User: What chemical problem does this site on the OmpR/PhoB-type domain-containing protein from Enterobacterales pose for an antibody Fv?

Target: MKFSGVTVDLAARVIHRGEEEVHLTPIEFRLLAVLLNNAGKVLTQRQLLNQVWGPNAVEHSHYLRIYMGHLRQKLEQDPARPRHFITETGIGYRFML

Starting design: VH: QVQLQESGPGLVKPSETLSLTCTVSGFITRRNLLHWVRQAPGKGLEWLGVIRLGQPPSYNTPFTSRLTISVDTSKNQFSLKLSSVTAADTAVYYCARVDGKGNKHWGQGTLVTVSS VL: EIVLTQSPDFQSVTPKEKVTITCRASQSVDKVLHWYQQKPDQSPKLLIKHASKLASGIPSRFSGSGSGTDFTLTINSLEAEDAATYYCQQVYSDPRTFGQGTKLEIK

Predicted complex (target, then binder):
């Protein structure tokens, strides 16, 4: 999977920006994997919280907002104007190529 | 320090396959990017392609039908094969390795001449 | 394909002067651009990675700047050993491409 100078190998858990490796925490990587495996689909906050943190975490939407911010900071060209990690207002998030 | 050494024939006949091997003094790992770059005499640098373990190689567009890059981890080597060569393929060929921190090490280069 | 155009192609310079080399990309490469030094009959050596990060072992007189399409390599007090050809390379997208090179000679 490649986008905007980023290369992701989900099986090996290796991410590059250009030629330099980007380190993701286990949660950040799990969130990224869920988004990439559903590229183009809107995933609700509940779906993402459940898949990344488990069913007991579905009330903690602030975790999702924080970790989406982390992915944007590490992987977007301009974290303030994301091209790939898109907020779908009132619904959840979507990964776009 | 990591060292790279290109090896292979210095003279290749037109229409034949150019075959080079790069030997790495350390281990090749999944975190490494392994490149081939060439430079025709008196000309600039031309990127040929890159490979990482467990991924298909990426080739420069003019070479997609003629170029094969492969890795042999048991020998700590990666290789280049360029088929159907012409005089335009005469160049110094460099291998290079990038580690996870972005440090890049080059081989010394080997001149390959394509001539009858 | 992303074309990189360097300027100047050639420059004759005096030791201890400041030297500036530019690289312009045909489309944005963010900061994902490297600079290399190549001396005659030697392999290239990485000087600057990601537009502005000095590579290991490179003297601090070398610096880089820029983002998007316009990039600059600066040598802040040229030494005789800096006579070489300099290349930019974008590593933002495949195929990766090099600029045409800038040759520096000592007067």

Advisor: The binder must complement a polar surface of strands and loops, where three consecutive glutamates lie among glycines and basic residues. All structures and outcomes here are computed predictions, untested by experiment. Numbering is sequential along each chain, and residues without a VH or VL label belong to the target.

User: The first trial combines VH G100Q and VL V32L. What happens?

Advisor: Computed binding goes up sharply, making this the current lead. In CDR-L1, VL Val32 only grazes Gly18, whereas leucine rests against Gly5, Arg17 and Gly18, plausibly covering backbone that the glycines leave accessible. In CDR-H3, VH Gln100 loses glycine's backbone hydrogen bond to Glu21. Leucine looks the likelier contributor, although neither replacement is isolated.

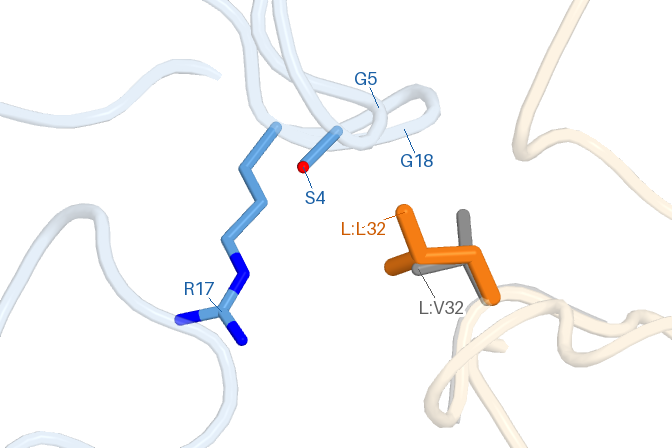
VL V32L is shown with the old side chain gray, the new one orange, and target Ser4, Gly5, Arg17 and Gly18 blue. In every panel, a dashed line is a polar contact in that particular model; the text follows the consensus of the predictions, so the two can differ.

User: What about VL L32F with VL K53R?

Advisor: The pair is expected to hurt. Phenylalanine meets the same residues as leucine, and arginine in CDR-L2 retains lysine's salt bridge to Glu20, so the contacts leave the decline unexplained.

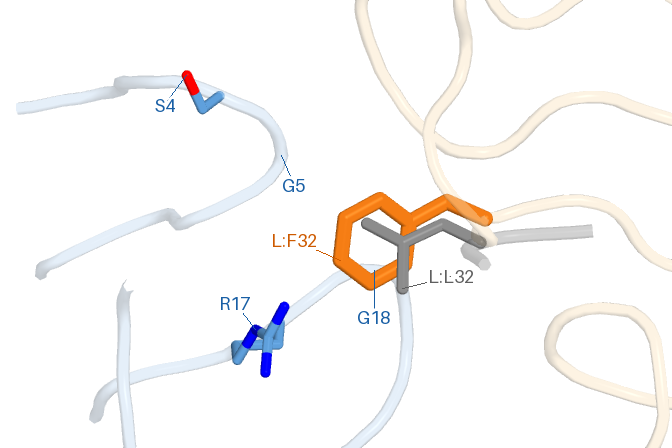
VL L32F appears beside target Gly5, Arg17 and Gly18.

User: And VL V91I with VL R96L, both in CDR-L3?

Advisor: They are predicted to be tolerated, with little change, so the current lead stays. Isoleucine keeps valine's contacts with Gly18 and Glu19. Leucine gives up arginine's salt bridge to Glu19, whose other binder partners may cushion the loss.

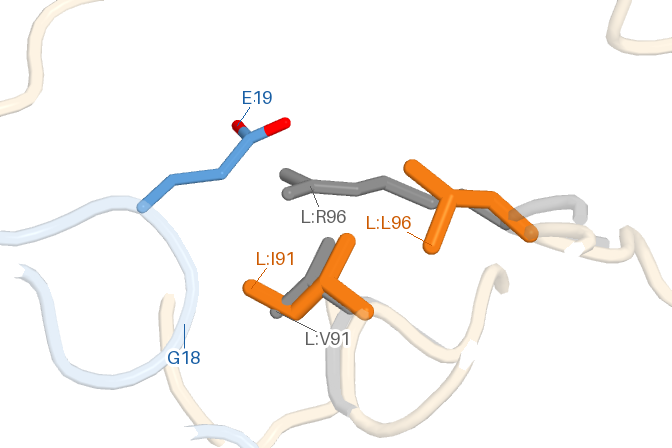
VL V91I and R96L are drawn with target Gly18 and Glu19.

User: How do VH V98H and VL Y92H fare?

Advisor: They come out far behind in the prediction. In CDR-H3, VH His98 adds a hydrogen bond to valine's contact with Glu19. In CDR-L3, VL His92 keeps tyrosine's contact with Ser4 but loses Gly5. The new bond may not repay the cost of burying a polar group and covering less of that loop.

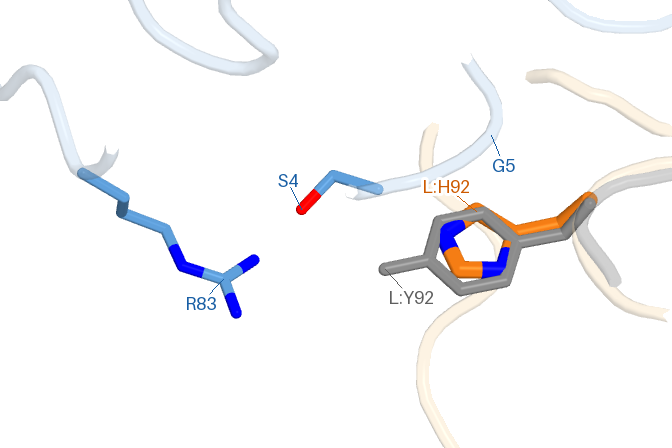
VL Y92H is shown near target Ser4, Gly5 and Arg83.

User: What follows from VH R30S and VH R52G?

Advisor: Computed binding goes down. In CDR-H1, VH Arg30 forms a salt bridge with Asp9 and touches Ala12, while serine merely brushes Val14. In CDR-H2, glycine removes the hydrogen bond from VH Arg52 to His16. Losing both arginines probably leaves Asp9 poorly complemented.

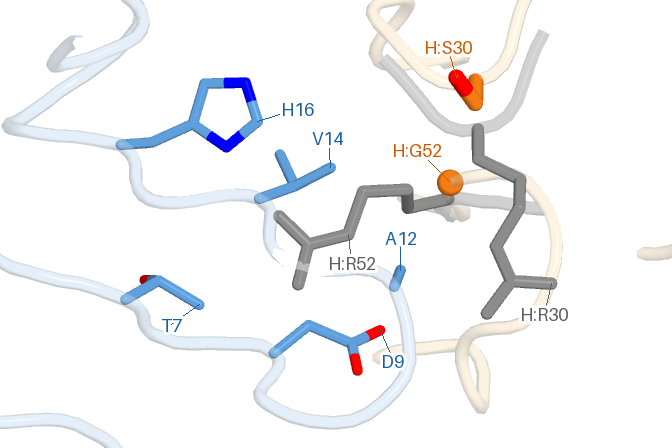
VH R30S and R52G appear with target Asp9, Ala12, Val14 and His16.

User: Suppose the replacements are VH R31G and VL L32S?

Advisor: That combination is predicted to be damaging. In CDR-H1, glycine trades arginine's Glu21 salt bridge and Val14 contact for a backbone hydrogen bond to His16. VL Ser32 scarcely reaches Gly18, leaving leucine's patch uncovered. Either loss could matter.

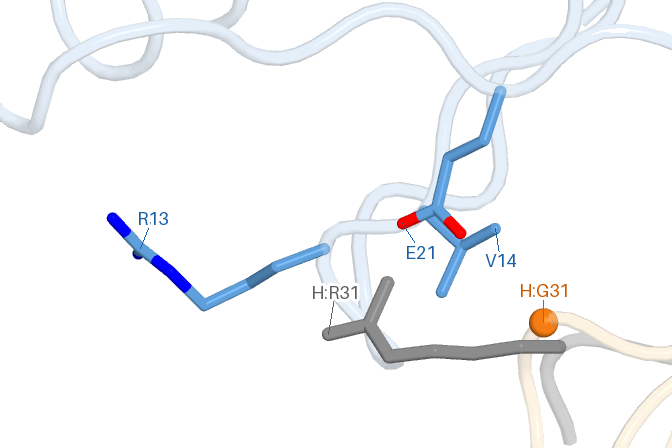
VH R31G is drawn beside target Arg13, Val14 and Glu21.

User: What do VH V98K and VH Q100R do?

Advisor: Computed binding falls steeply. Lysine keeps valine's Glu19 contact and adds a hydrogen bond to its backbone, while arginine, like glutamine, hardly meets Glu21. Neither forms a salt bridge, and other VH contacts with Asp9, His16 and Glu21 disappear. The long side chains may disturb the fit without pairing their charges.

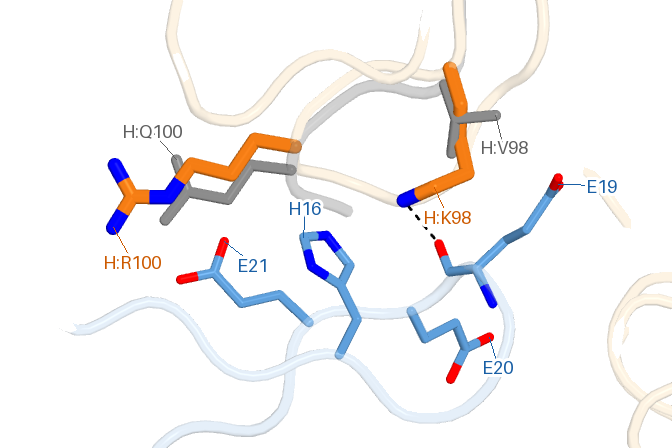
VH V98K and Q100R appear with target His16, Glu19, Glu20 and Glu21.

User: How does VH R30V with VL L32W compare?

Advisor: It comes out behind in the prediction. Valine preserves the Ala12 contact but cannot replace arginine's salt bridge to Asp9. Tryptophan retains Arg17 and Gly18 but loses Gly5, suggesting that a broad ring follows this surface less well than leucine.

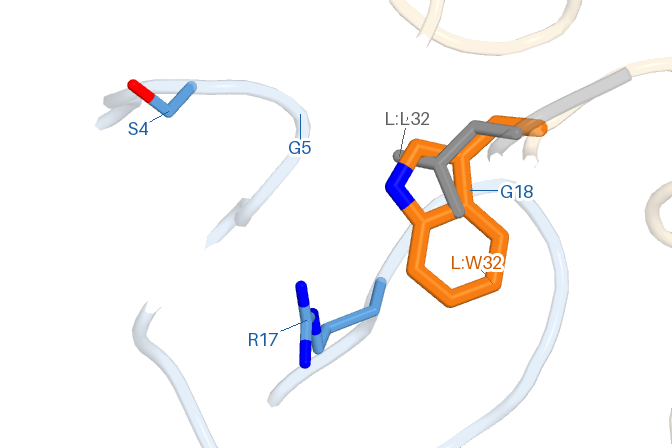
VL L32W is shown against target Gly5, Arg17 and Gly18.

User: And a trial of VH Q100Y with VL Y92T?

Advisor: These are expected to hurt. VH Tyr100 engages Glu21 as little as glutamine does. VL Thr92 exchanges tyrosine's packing against Ser4 and Gly5 for a backbone hydrogen bond to Gly5. VL Leu32 also loses Gly5, so reduced coverage is a possible cause.

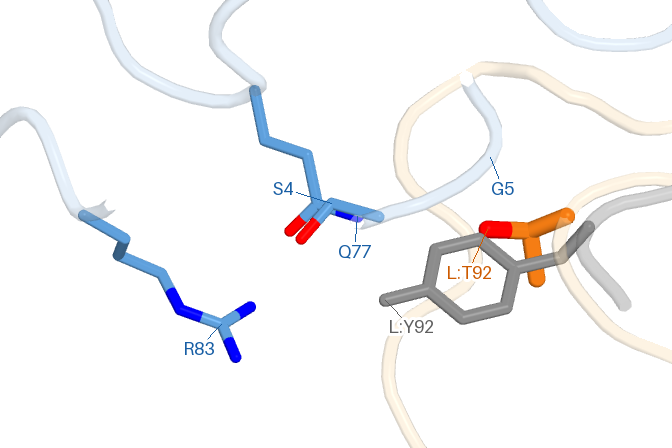
VL Y92T appears among target Ser4, Gly5, Gln77 and Arg83.

User: What comes of VH R30D and VH Q100G?

Advisor: The pair is predicted to be advantageous and becomes the current lead. Restoring glycine recovers the backbone hydrogen bond to Glu21. Aspartate surrenders the Asp9 salt bridge and only skims Ala12 and Val14, but VH Arg52 now settles against Asp9 and Val14. Either the recovered bond or that rearrangement could explain the gain.

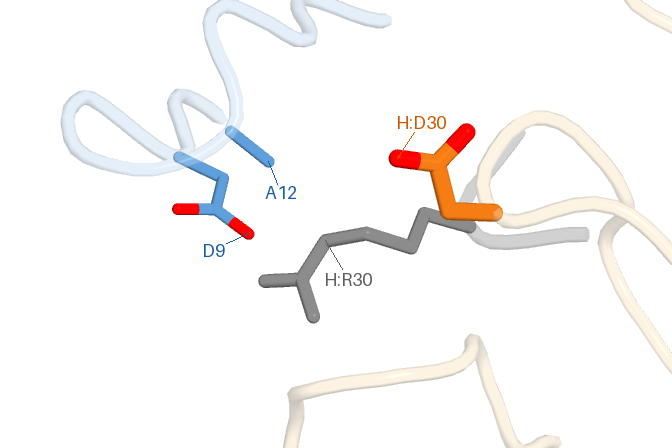
VH R30D is drawn with target Asp9 and Ala12.

User: What about VH L33Y with VL K53R?

Advisor: Computed binding drops. In CDR-H1, VH Leu33 lies against both His16 and Glu19, whereas tyrosine keeps only His16, perhaps because its rigid ring fits less well. VL Arg53 preserves the Glu20 salt bridge, though it could still share responsibility.

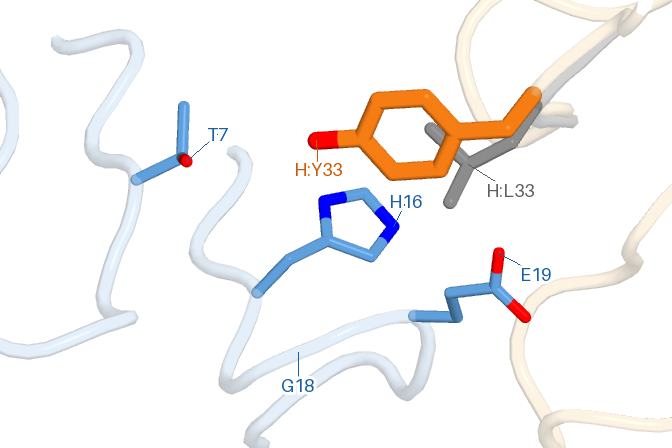
VH L33Y is shown near target His16, Gly18 and Glu19.

User: How about VH D30S and VL D30L?

Advisor: The prediction puts them behind. Serine stays as peripheral as aspartate, although VH Arg52 loses its Val14 contact. In CDR-L1, leucine still touches Gln77, but its hydrocarbon side chain cannot make aspartate's hydrogen bond, which may contribute.

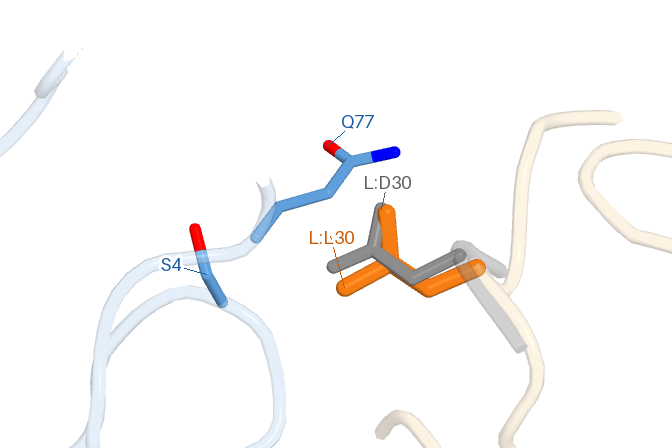
VL D30L appears beside target Ser4 and Gln77.

User: What is the effect of VH G100T with VL R96D?

Advisor: It is predicted to be damaging. Threonine retains the backbone bond to Glu21 and adds packing there. Aspartate, however, replaces arginine's salt bridge with a negative charge close to Glu19. Since leucine is tolerated there in an earlier pair, repulsion seems a better explanation than the missing bridge alone.

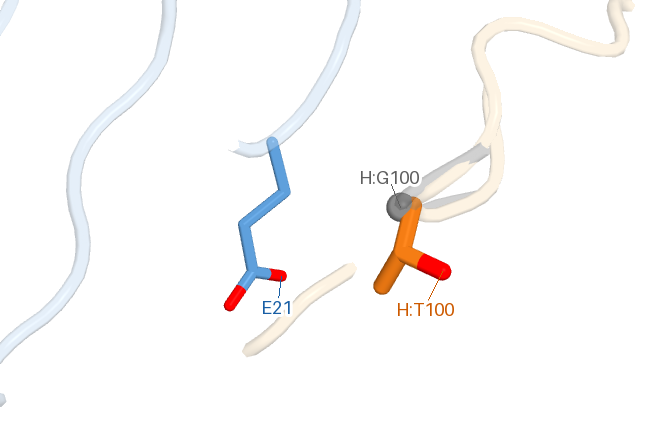
VH G100T is drawn next to target Glu21.

User: And VH R52N together with VL L32T?

Advisor: Computed binding goes down a long way. Asparagine abandons arginine's Asp9 salt bridge and Val14 contact, just brushing His16. Threonine keeps only Gly18 from leucine's patch. Both shorter side chains cover less, and new contacts from VL His50 apparently cannot compensate.

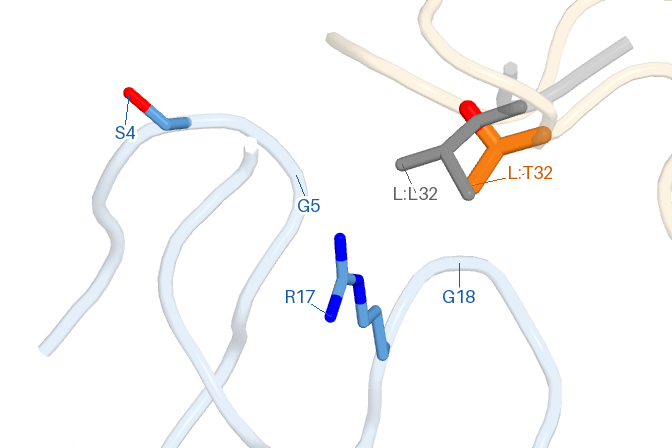
VL L32T is shown with target Gly5, Arg17 and Gly18.

User: Where do VH L33Q and VH Q55E land?

Advisor: They come out behind in the prediction. VH Gln33 only glances off His16 and Glu19, where leucine makes close contact. In CDR-H2, VH Glu55 turns a hydrogen bond with Asp9 into a probably repulsive meeting of acids. VH His35 also loses its hydrogen bond to Glu19.

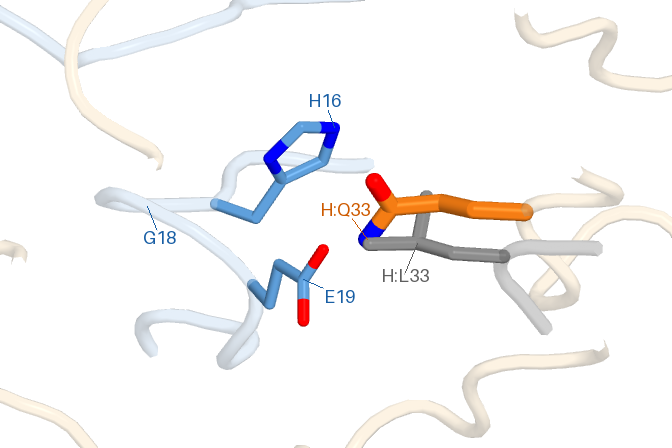
VH L33Q appears near target His16, Gly18 and Glu19.

User: What happens with VH Q55H and VL Y92H?

Advisor: Together they are expected to hurt. VH His55 keeps the Asp9 hydrogen bond and adds packing, while VL His92 touches Ser4 and Gly5 as tyrosine does. These contacts offer no clear reason for the decline.

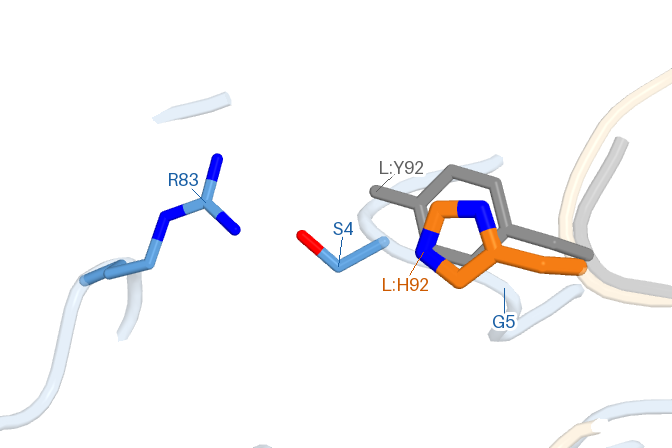
VL Y92H is drawn alongside target Ser4, Gly5 and Arg83.

User: Which design is best overall?

Advisor: It is the one carrying VH R30D and VL V32L, with VH Gly100 restored. Its computed binding is far better than the start's, and the interface is modelled with moderate confidence.

Final design: VH: QVQLQESGPGLVKPSETLSLTCTVSGFITDRNLLHWVRQAPGKGLEWLGVIRLGQPPSYNTPFTSRLTISVDTSKNQFSLKLSSVTAADTAVYYCARVDGKGNKHWGQGTLVTVSS VL: EIVLTQSPDFQSVTPKEKVTITCRASQSVDKLLHWYQQKPDQSPKLLIKHASKLASGIPSRFSGSGSGTDFTLTINSLEAEDAATYYCQQVYSDPRTFGQGTKLEIK

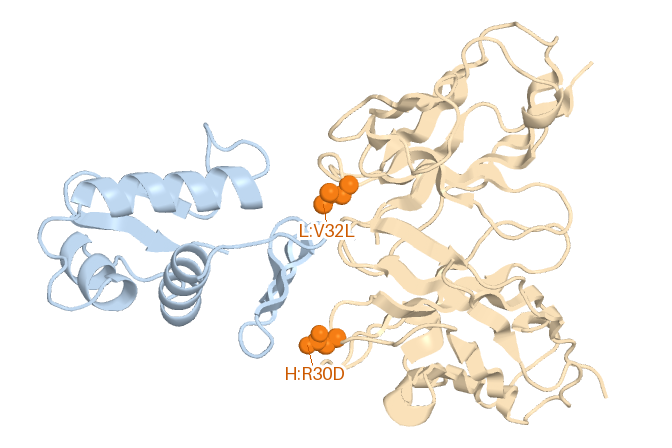
The final complex shows the target in pale blue and the binder in pale orange, with VH Asp30 and VL Leu32 as orange spheres.

User: What does this target want from a binder?

Advisor: The predictions favor basic or hydrogen-bonding partners for its acids. VH Arg52 and VH Gln55 meet Asp9, while VH His35, VH Lys104 and VL Arg96 surround Glu19, though that last arginine appears replaceable. VL Lys53 pairs with Glu20, and VH Arg31 and the VH Gly100 backbone hold Glu21. In the other direction, VL Asp94 pairs with Lys2, and VL Asp30 accepts a hydrogen bond from Gln77.

They also favor well-fitted packing: VL Leu32 across Gly5, Arg17 and Gly18, VH Leu33 against His16, VH Val98 against Glu19, and aromatic VL Tyr92 over Ser4 and Gly5.

Because replacements come in pairs, individual preferences remain inferences. Still, the predictions argue against acids facing Asp9 or Glu19, small polar or aromatic residues at VL position 32, larger polar residues at VH position 98, and shortening VH Arg52.